Mutating an antibody Fv against a Desulfobacteraceae DnaJ domain-containing protein

The starting design is an antibody Fv that sits across a mostly helical surface of a DnaJ domain-containing protein from Desulfobacteraceae. All structures and binding effects described here are computed predictions, and nothing has been measured.

Target sequence, possibly one domain of the protein: MLKSYLVLGLSLDATDQEIRKKYLQLVKAYSPEKTPETFKEITTAYESIKDQRSRAETELFSALKNMETSETLKSLAAYIKVKRRNPGLQELLNAIN

Starting design: VH: QVQLQESGPGLVKPSETLSLTCTVSGFFVSSGNWHWVRQAPGKGLEWLGVIYSGGSTSYNTPFTSRLTISVDTSKNQFSLKLSSVTAADTAVYYCARDFGDYFDHWGQGTLVTVSS VL: EIVLTQSPDFQSVTPKEKVTITCRASQSVSLLLHWYQQKPDQSPKLLIKHASTLLSGIPSRFSGSGSGTDFTLTINSLEAEDAATYYCQQLIDEPVTFGQGTKLEIK

Structure prediction before any mutation:
């Protein structure tokens, strides 16, 4: 996890949009023909970050959906969605607990 | 599992606004990048635009004056509005999620016919 | 805008034969070229990402190759169920573009 962020030159609190922008910048700078090993490191790092973030978001959605639906739970889910636009994954997990 | 479902009127009159909604399940709409793609009968796929997880949008050049893509986080939905439609806007409309540089999930598509 | 040009536009093919579809980009897309299959009255389905990586559940008779501007989708032994329209796609630069499509029919 941390290694993938270091490979891309990103902070751990980078947004998905920042990660994508950096990925595309690096892919344009390092061609698979001229720099095959660096290109593979970049693409592997990006795929790893995307997979982990997507899996965490999917699991969180499923956990909240499986809880009893009440006004309190619906209000908490809306609050969590707003927090996730700004904070990283760890801050979101703290908001649930 | 992430699922996408388009909904909206199948018939729209010329000069009016085409309005469609994509309902997202299995993932927070606030956390993804969401696209609209259309396909005129017997033709290829045409990209319309995207709304990113941060709320910014990008529209294909022919549609910049007519297209609006927006998100409703309370309903876990994103929407398309295309103003001033003509018969040329008759197509199957798809919503899709990108996963960086490719589309990993598509809705089933909904046919919108523009006719008097 | 990156234009993707597929060849051929249409091909009628005998089962068990090898099919080759090409996609040429107007400028380099690196390895960020993806292939979709669309059967009649269905939404597109991702087959191959990043030029050559098969998605889970896609039959091994499908393969992809290429980088930069020239890409190929191959079906090594065509099955009847492979009758569909195939599209290449890029998103290295906006706007997102697709090839015009290649329709395969069974003889």
């Amino acid at each position: 996890m941390l290694k993938s962020y270091l490979v891309l030159g990103l902070s751990l609190d980078a947004t998905d949009q920042e990660i994508r922008k950096k990925y595309l910048q690096l892919v344009k700078a390092y061609s698979p023909e001229k720099t095959p090993e660096t290109f593979k490191e970049i693409t592997t790092a990006y795929e790893s970050i995307k997979d982990q973030r997507s899996r965490a978001e999917t699991e969180l959605f499923s956990a909240l959906k499986n809880m009893e639906t009440s006004e309190t739970l619906k209000s908490l889910a809306a609050y969590i969605k707003v927090k996730r636009r700004n904070p990283g994954l760890q801050e979101l997990l703290n908001a649930i607990n | 599992q992430v699922q996408l479902q388009e909904s909206g009127p199948g018939l729209v009159k010329p000069s009016e606004t085409l309005s469609l909604t994509c309902t997202v399940s299995g993932f927070f709409v606030s956390s993804g990048n969401w696209h609209w793609v259309r396909q005129a009968p017997g033709k290829g796929l045409e990209w319309l635009g995207v709304i990113y997880s941060g709320g910014s949008t990008s529209y294909n050049t022919p549609f910049t004056s007519r297209l609006t893509i927006s998100v409703d986080t309370s309903k876990n939905q994103f929407s398309l509005k295309l103003s001033s439609v003509t018969a040329a806007d008759t197509a199957v409309y798809y919503c899709a999620r990108d996963f960086g540089d490719y589309f990993d999930h598509w809705g089933q598509g909904t046919l919108v016919t523009v006719s008097s | 805008e990156i234009v993707l040009t597929q060849s051929p536009d249409f091909q009628s093919v005998t089962p068990k034969e090898k099919v080759t579809i090409t996609c040429r980009a107007s400028q380099s897309v690196s390895l960020l070229l993806h292939w979709y299959q669309q059967k009649p009255d269905q939404s597109p389905k991702l087959l191959i990402k990043h030029a050559s990586t098969l998605l889970s559940g896609i039959p091994s008779r499908f393969s992809g190759s290429g980088s930069g501007t020239d890409f190929t989708l191959t079906i090594n032994s065509l099955e009847a169920e492979d009758a569909a329209t195939y599209y290449c796609q890029q998103l290295i630069d906006e706007p997102v573009t697709f090839g015009q499509g290649t329709k395969l029919e069974i003889k």

Numbering is sequential along each chain rather than by an antibody scheme. Heavy-chain F27, F28 and F99 lie along the target helix from K50 to L64. Light-chain L31 and L32 cover target Y23, V27, P32 and F39. Salt bridges join heavy-chain D98 to target R20, light-chain K49 to target E47, and light-chain D93 to target K28.

Light-chain S30->L, in CDR-L1, sharply reduces predicted binding relative to the start. The serine only grazes target V27, P32 and F39, and with leucine the Fv cannot be placed reliably. The larger side chain may not fit, though there is no trustworthy structure to confirm that.

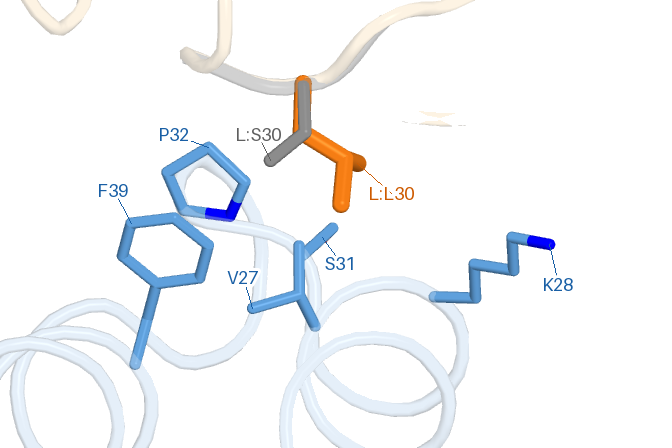
Light-chain S30->L overlaid on the earlier pose near target V27, P32 and F39, with the old side chain gray, the new one orange and target residues blue. In every panel, a dashed line is a polar contact in that particular model; the text counts only contacts that most of the models share.

Heavy-chain S30->D, in CDR-H1, also gives much lower predicted affinity. This serine has no consistent target partner, and the aspartate variant has no dependable pose, so the contacts leave the loss unexplained.

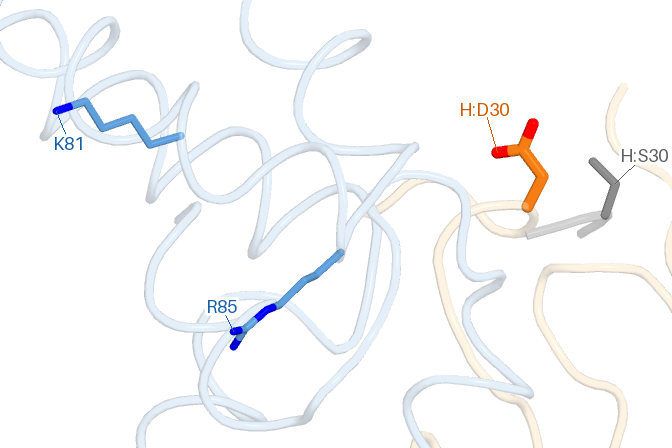
Heavy-chain S30->D with target K81 and R85.

With heavy-chain G54->D, in CDR-H2, predicted binding is essentially unchanged. Glycine brushes target Q17, and aspartate brushes Q17 and R85 without forming a salt bridge. Elsewhere, heavy-chain Y52 gains packing against target R20 while light-chain L32 loses it against target V27. The mutation is not kept.

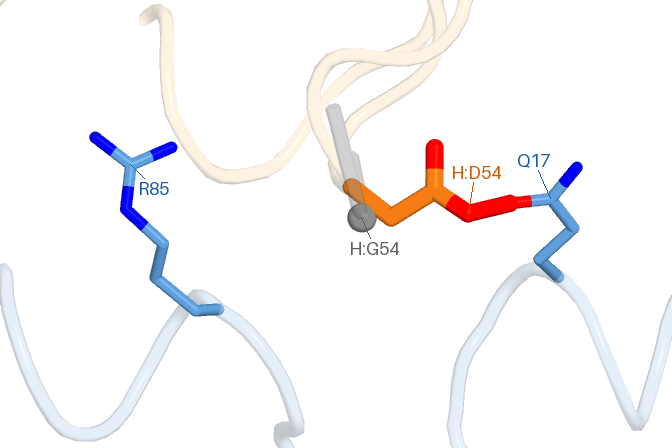
Heavy-chain G54->D with target Q17 and R85.

Heavy-chain Y52->E, in the same loop, leaves predicted affinity about where it was. Tyrosine skims target Q17 and R20, whereas glutamate hydrogen-bonds to Q17 and forms a salt bridge with R20. Other contacts rearrange, with heavy-chain F99 trading its backbone bond to target K50 and its packing on S54 for packing on E47. Gains and losses may cancel, and the starting design remains the running best.

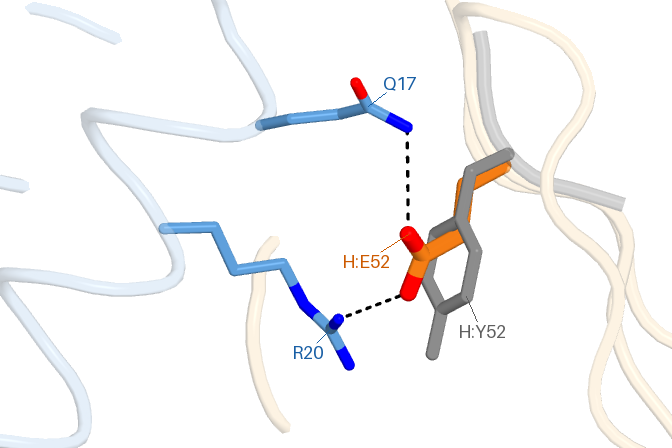
Heavy-chain Y52->E with target Q17 and R20.

Light-chain L91->Y, in CDR-L3, improves predicted binding. Leucine hardly reaches target R20 and L24, but tyrosine rests against R20 and adds a backbone hydrogen bond with it. Aromatic rings pair well with arginine's flat guanidinium group, which may outweigh the loss of the salt bridge between heavy-chain D98 and that arginine. This variant becomes the running best.

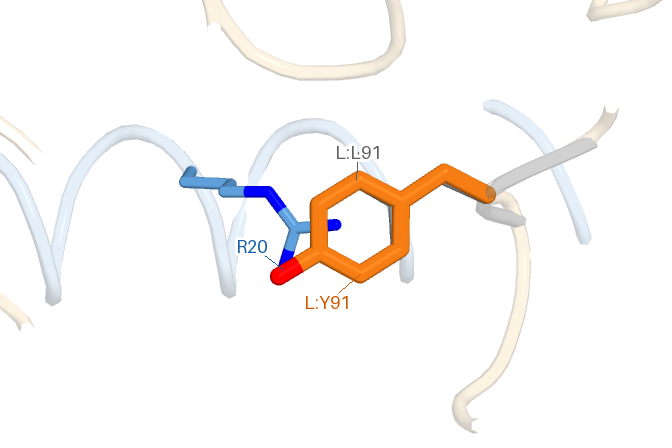
Light-chain L91->Y with target R20.

For heavy-chain Y52->D/light-chain S30->T, predicted affinity increases again. Aspartate packs against target Q17 as the tyrosine does in the running best, and neighbouring heavy-chain S53 gains a hydrogen bond to Q17. Threonine, one methyl group larger than serine, turns a glancing contact with target P32 and F39 into packing, while light-chain L32 loses its packing on target V27. This comparison cannot divide the credit, and both mutations are carried forward.

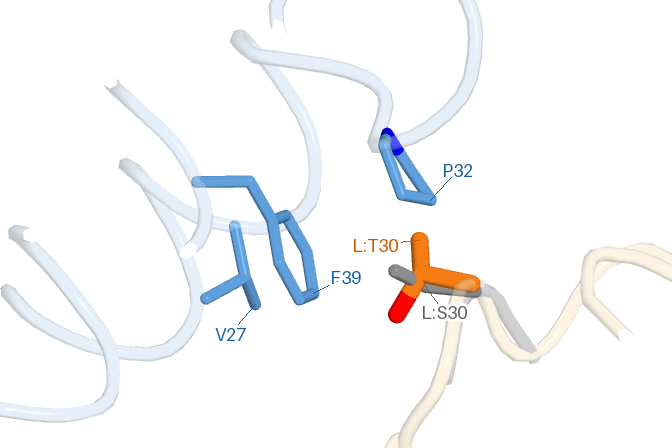
Light-chain S30->T with target V27, P32 and F39.

Heavy-chain F99->L/light-chain D93->T, in CDR-H3 and CDR-L3, greatly lowers predicted affinity. Leucine keeps the phenylalanine's contact with target K50 and makes a backbone hydrogen bond to Y46, but gives up S54. Threonine loses the aspartate's salt bridge to target K28 and scarcely meets that lysine. Losing the ring, the charge or both could be responsible, and a new hydrogen bond from heavy-chain Y102 to target K50 does not rescue the pair.

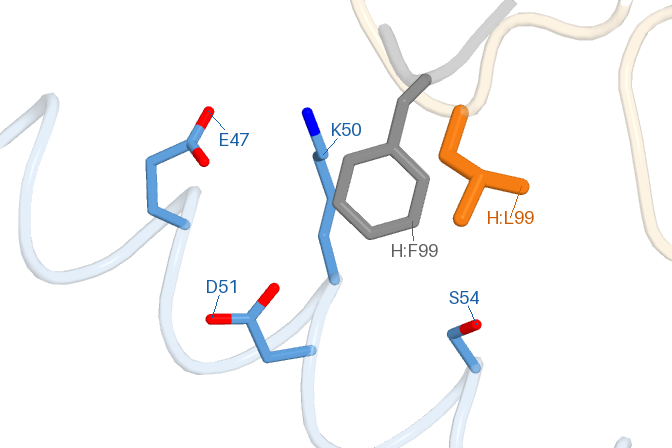
Heavy-chain F99->L with target E47, K50, D51 and S54.

Heavy-chain F28->K, in CDR-H1, strongly reduces predicted binding. The phenylalanine nestles against target L60, F61 and L64, and the lysine variant yields no credible binding mode. This hydrophobic patch probably offers nothing to repay the cost of stripping water from a charged amine.

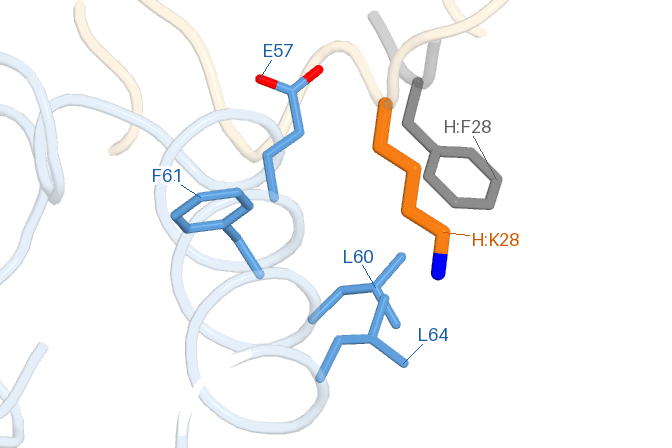
Heavy-chain F28->K with target E57, L60, F61 and L64.

With light-chain T30->N/L31->W, predicted affinity decreases. Threonine and leucine both lie against target P32 and F39. Asparagine keeps P32 but trades F39 for V27, hydrogen-bonding to its backbone, while tryptophan keeps both partners and extends to P36. Light-chain L32 and H50 also gain packing, on target V27 and T43 respectively. The contacts do not explain the decline, a reminder that a busier interface need not be a better one. Neither mutation is kept.

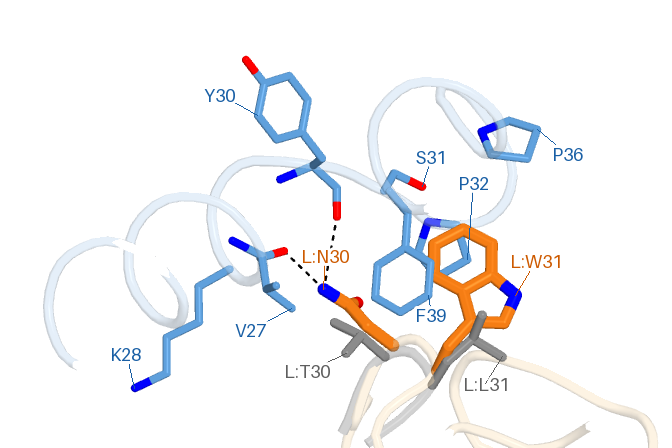
Light-chain T30->N/L31->W with target V27, P32, P36 and F39.

Light-chain Y91->E makes predicted affinity far lower. The tyrosine's packing and backbone bond with target R20 give way to a complex too uncertain to read. Glutamate looks like a natural partner for arginine, but since leucine is tolerated and tyrosine is preferred, the site probably needs uncharged bulk more than an opposite charge.

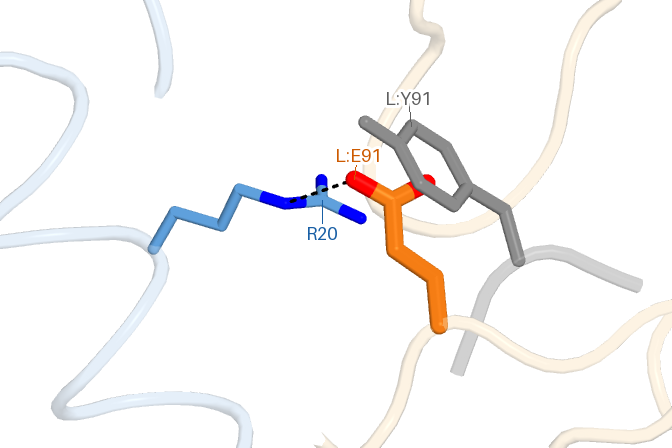
Light-chain Y91->E with target R20.

The reversion light-chain T30->S leaves predicted binding roughly unchanged. Packing on target P32 and F39 fades to a light touch, while light-chain L32 regains target V27. Because heavy-chain D52 is still present, this suggests that the aspartate supplies most of the earlier pair's gain. The running best keeps its threonine.

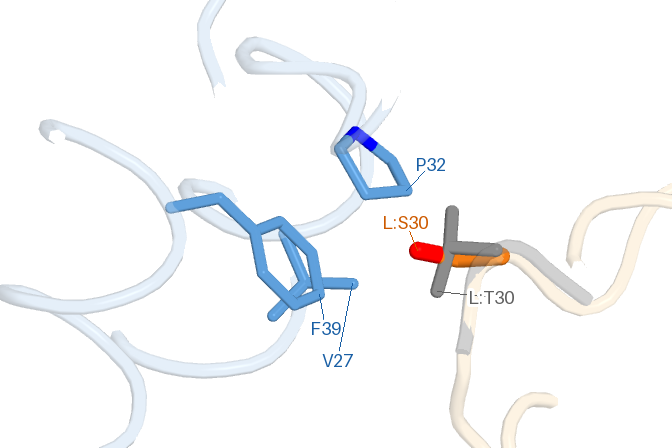
Light-chain T30->S with target V27, P32 and F39.

Heavy-chain D101->T, in CDR-H3, gives higher predicted affinity. The aspartate sits close to target E47, putting two negative charges together. Neutral threonine only skims target R20 and L24, and light-chain H50 gains packing against target T43. The likely benefit is relief of repulsion by a side chain small enough to leave its surroundings intact. This is the new running best.

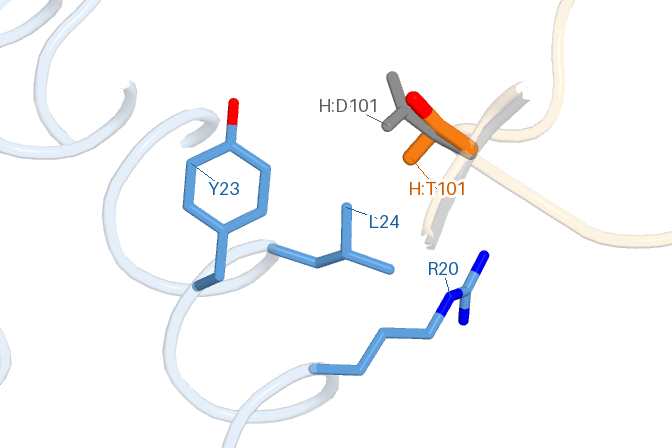
Heavy-chain D101->T with target R20, Y23 and L24.

After light-chain S replaces L at position 32 (L32->S, in CDR-L1), predicted binding is severely reduced. Leucine leans on the ring of target Y23, and the serine variant has no convincing placement. A short polar side chain presumably leaves that aromatic surface uncovered.

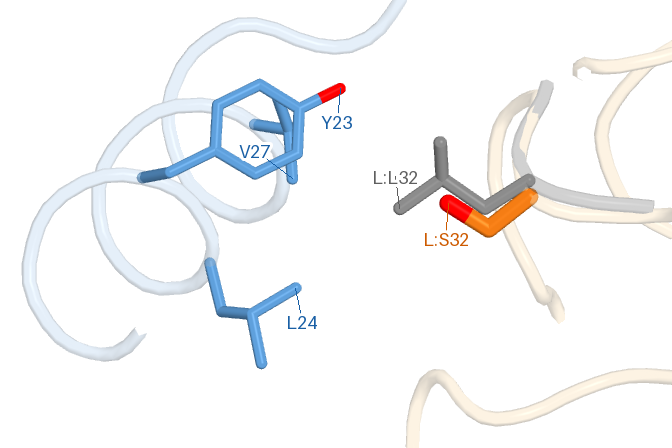
Light-chain L32->S overlaid on the earlier pose, with target Y23, L24 and V27.

With heavy-chain T101->Q, predicted affinity decreases steeply. Glutamine packs against target L24, which threonine only grazes, and heavy-chain F99 and light-chain L32 pick up contacts too. However, heavy-chain F28 loses target L64, and heavy-chain S31 loses its hydrogen bond and packing with target E57. Removing the charge is evidently not sufficient here, and the longer side chain may lever CDR-H1 away from its helix. Threonine stays.

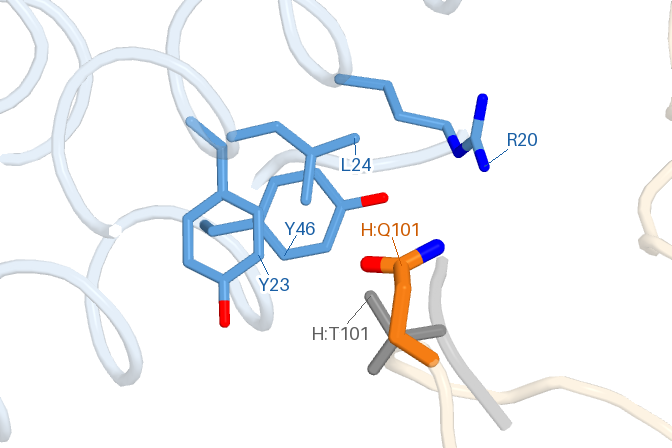
Heavy-chain T101->Q with target R20, Y23, L24 and Y46.

Heavy-chain R97->E, at the base of CDR-H3, leads to much lower predicted affinity. Arginine makes only a faint contact with target S54. Glutamate forms a salt bridge with target R53 but also lands near the like charge of D51, and the Fv shifts position. Heavy-chain F27 moves from target S54 and E57 to R53, and heavy-chain F28 loses target L60. The charge reversal seems to unseat these aromatic contacts, and it is not kept.

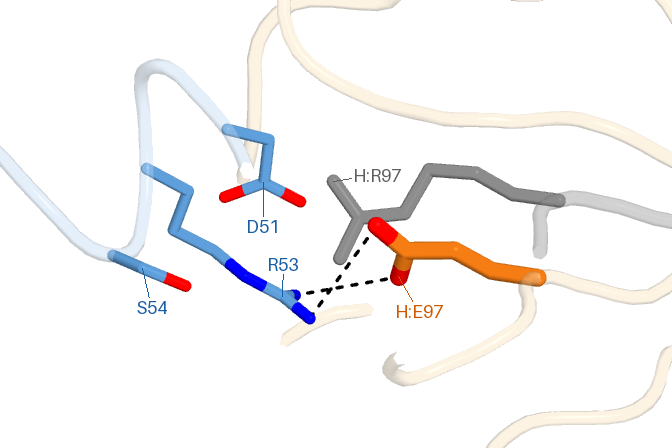
Heavy-chain R97->E with target D51, R53 and S54.

The overall best design carries heavy-chain Y52->D/D101->T and light-chain S30->T/L91->Y. Its predicted affinity is far higher than the starting design's, and its interface is modelled with confidence.

Final design: VH: QVQLQESGPGLVKPSETLSLTCTVSGFFVSSGNWHWVRQAPGKGLEWLGVIDSGGSTSYNTPFTSRLTISVDTSKNQFSLKLSSVTAADTAVYYCARDFGTYFDHWGQGTLVTVSS VL: EIVLTQSPDFQSVTPKEKVTITCRASQSVTLLLHWYQQKPDQSPKLLIKHASTLLSGIPSRFSGSGSGTDFTLTINSLEAEDAATYYCQQYIDEPVTFGQGTKLEIK

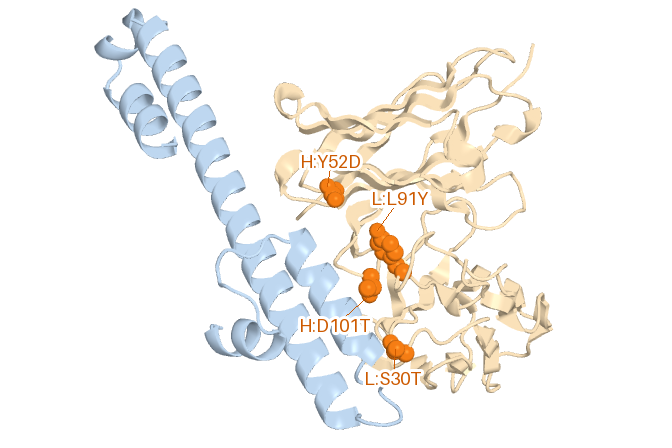
The whole final complex, with the target pale blue, the binder pale orange and side chains that differ from the start as orange spheres.

Against this target, the predictions favor aromatic or hydrophobic side chains at the main packing sites: heavy-chain F28 on target L60, F61 and L64, light-chain L32 on target Y23, and light-chain Y91 on target R20. They also favor keeping heavy-chain F99 against target K50 and S54 and light-chain D93 paired with target K28, although those two are only tested together. Around these sites, compact residues fare best: threonine at heavy-chain 101, serine or threonine at light-chain 30, and probably aspartate at heavy-chain 52, beside target Q17.

The predictions disfavor charged or small polar replacements at the main packing sites, an acid at heavy-chain 30, 97 or 101, and longer residues such as leucine at light-chain 30 or glutamine at heavy-chain 101. A new salt bridge or extra packing does not by itself raise predicted affinity, so check what the rest of the interface gives up in exchange.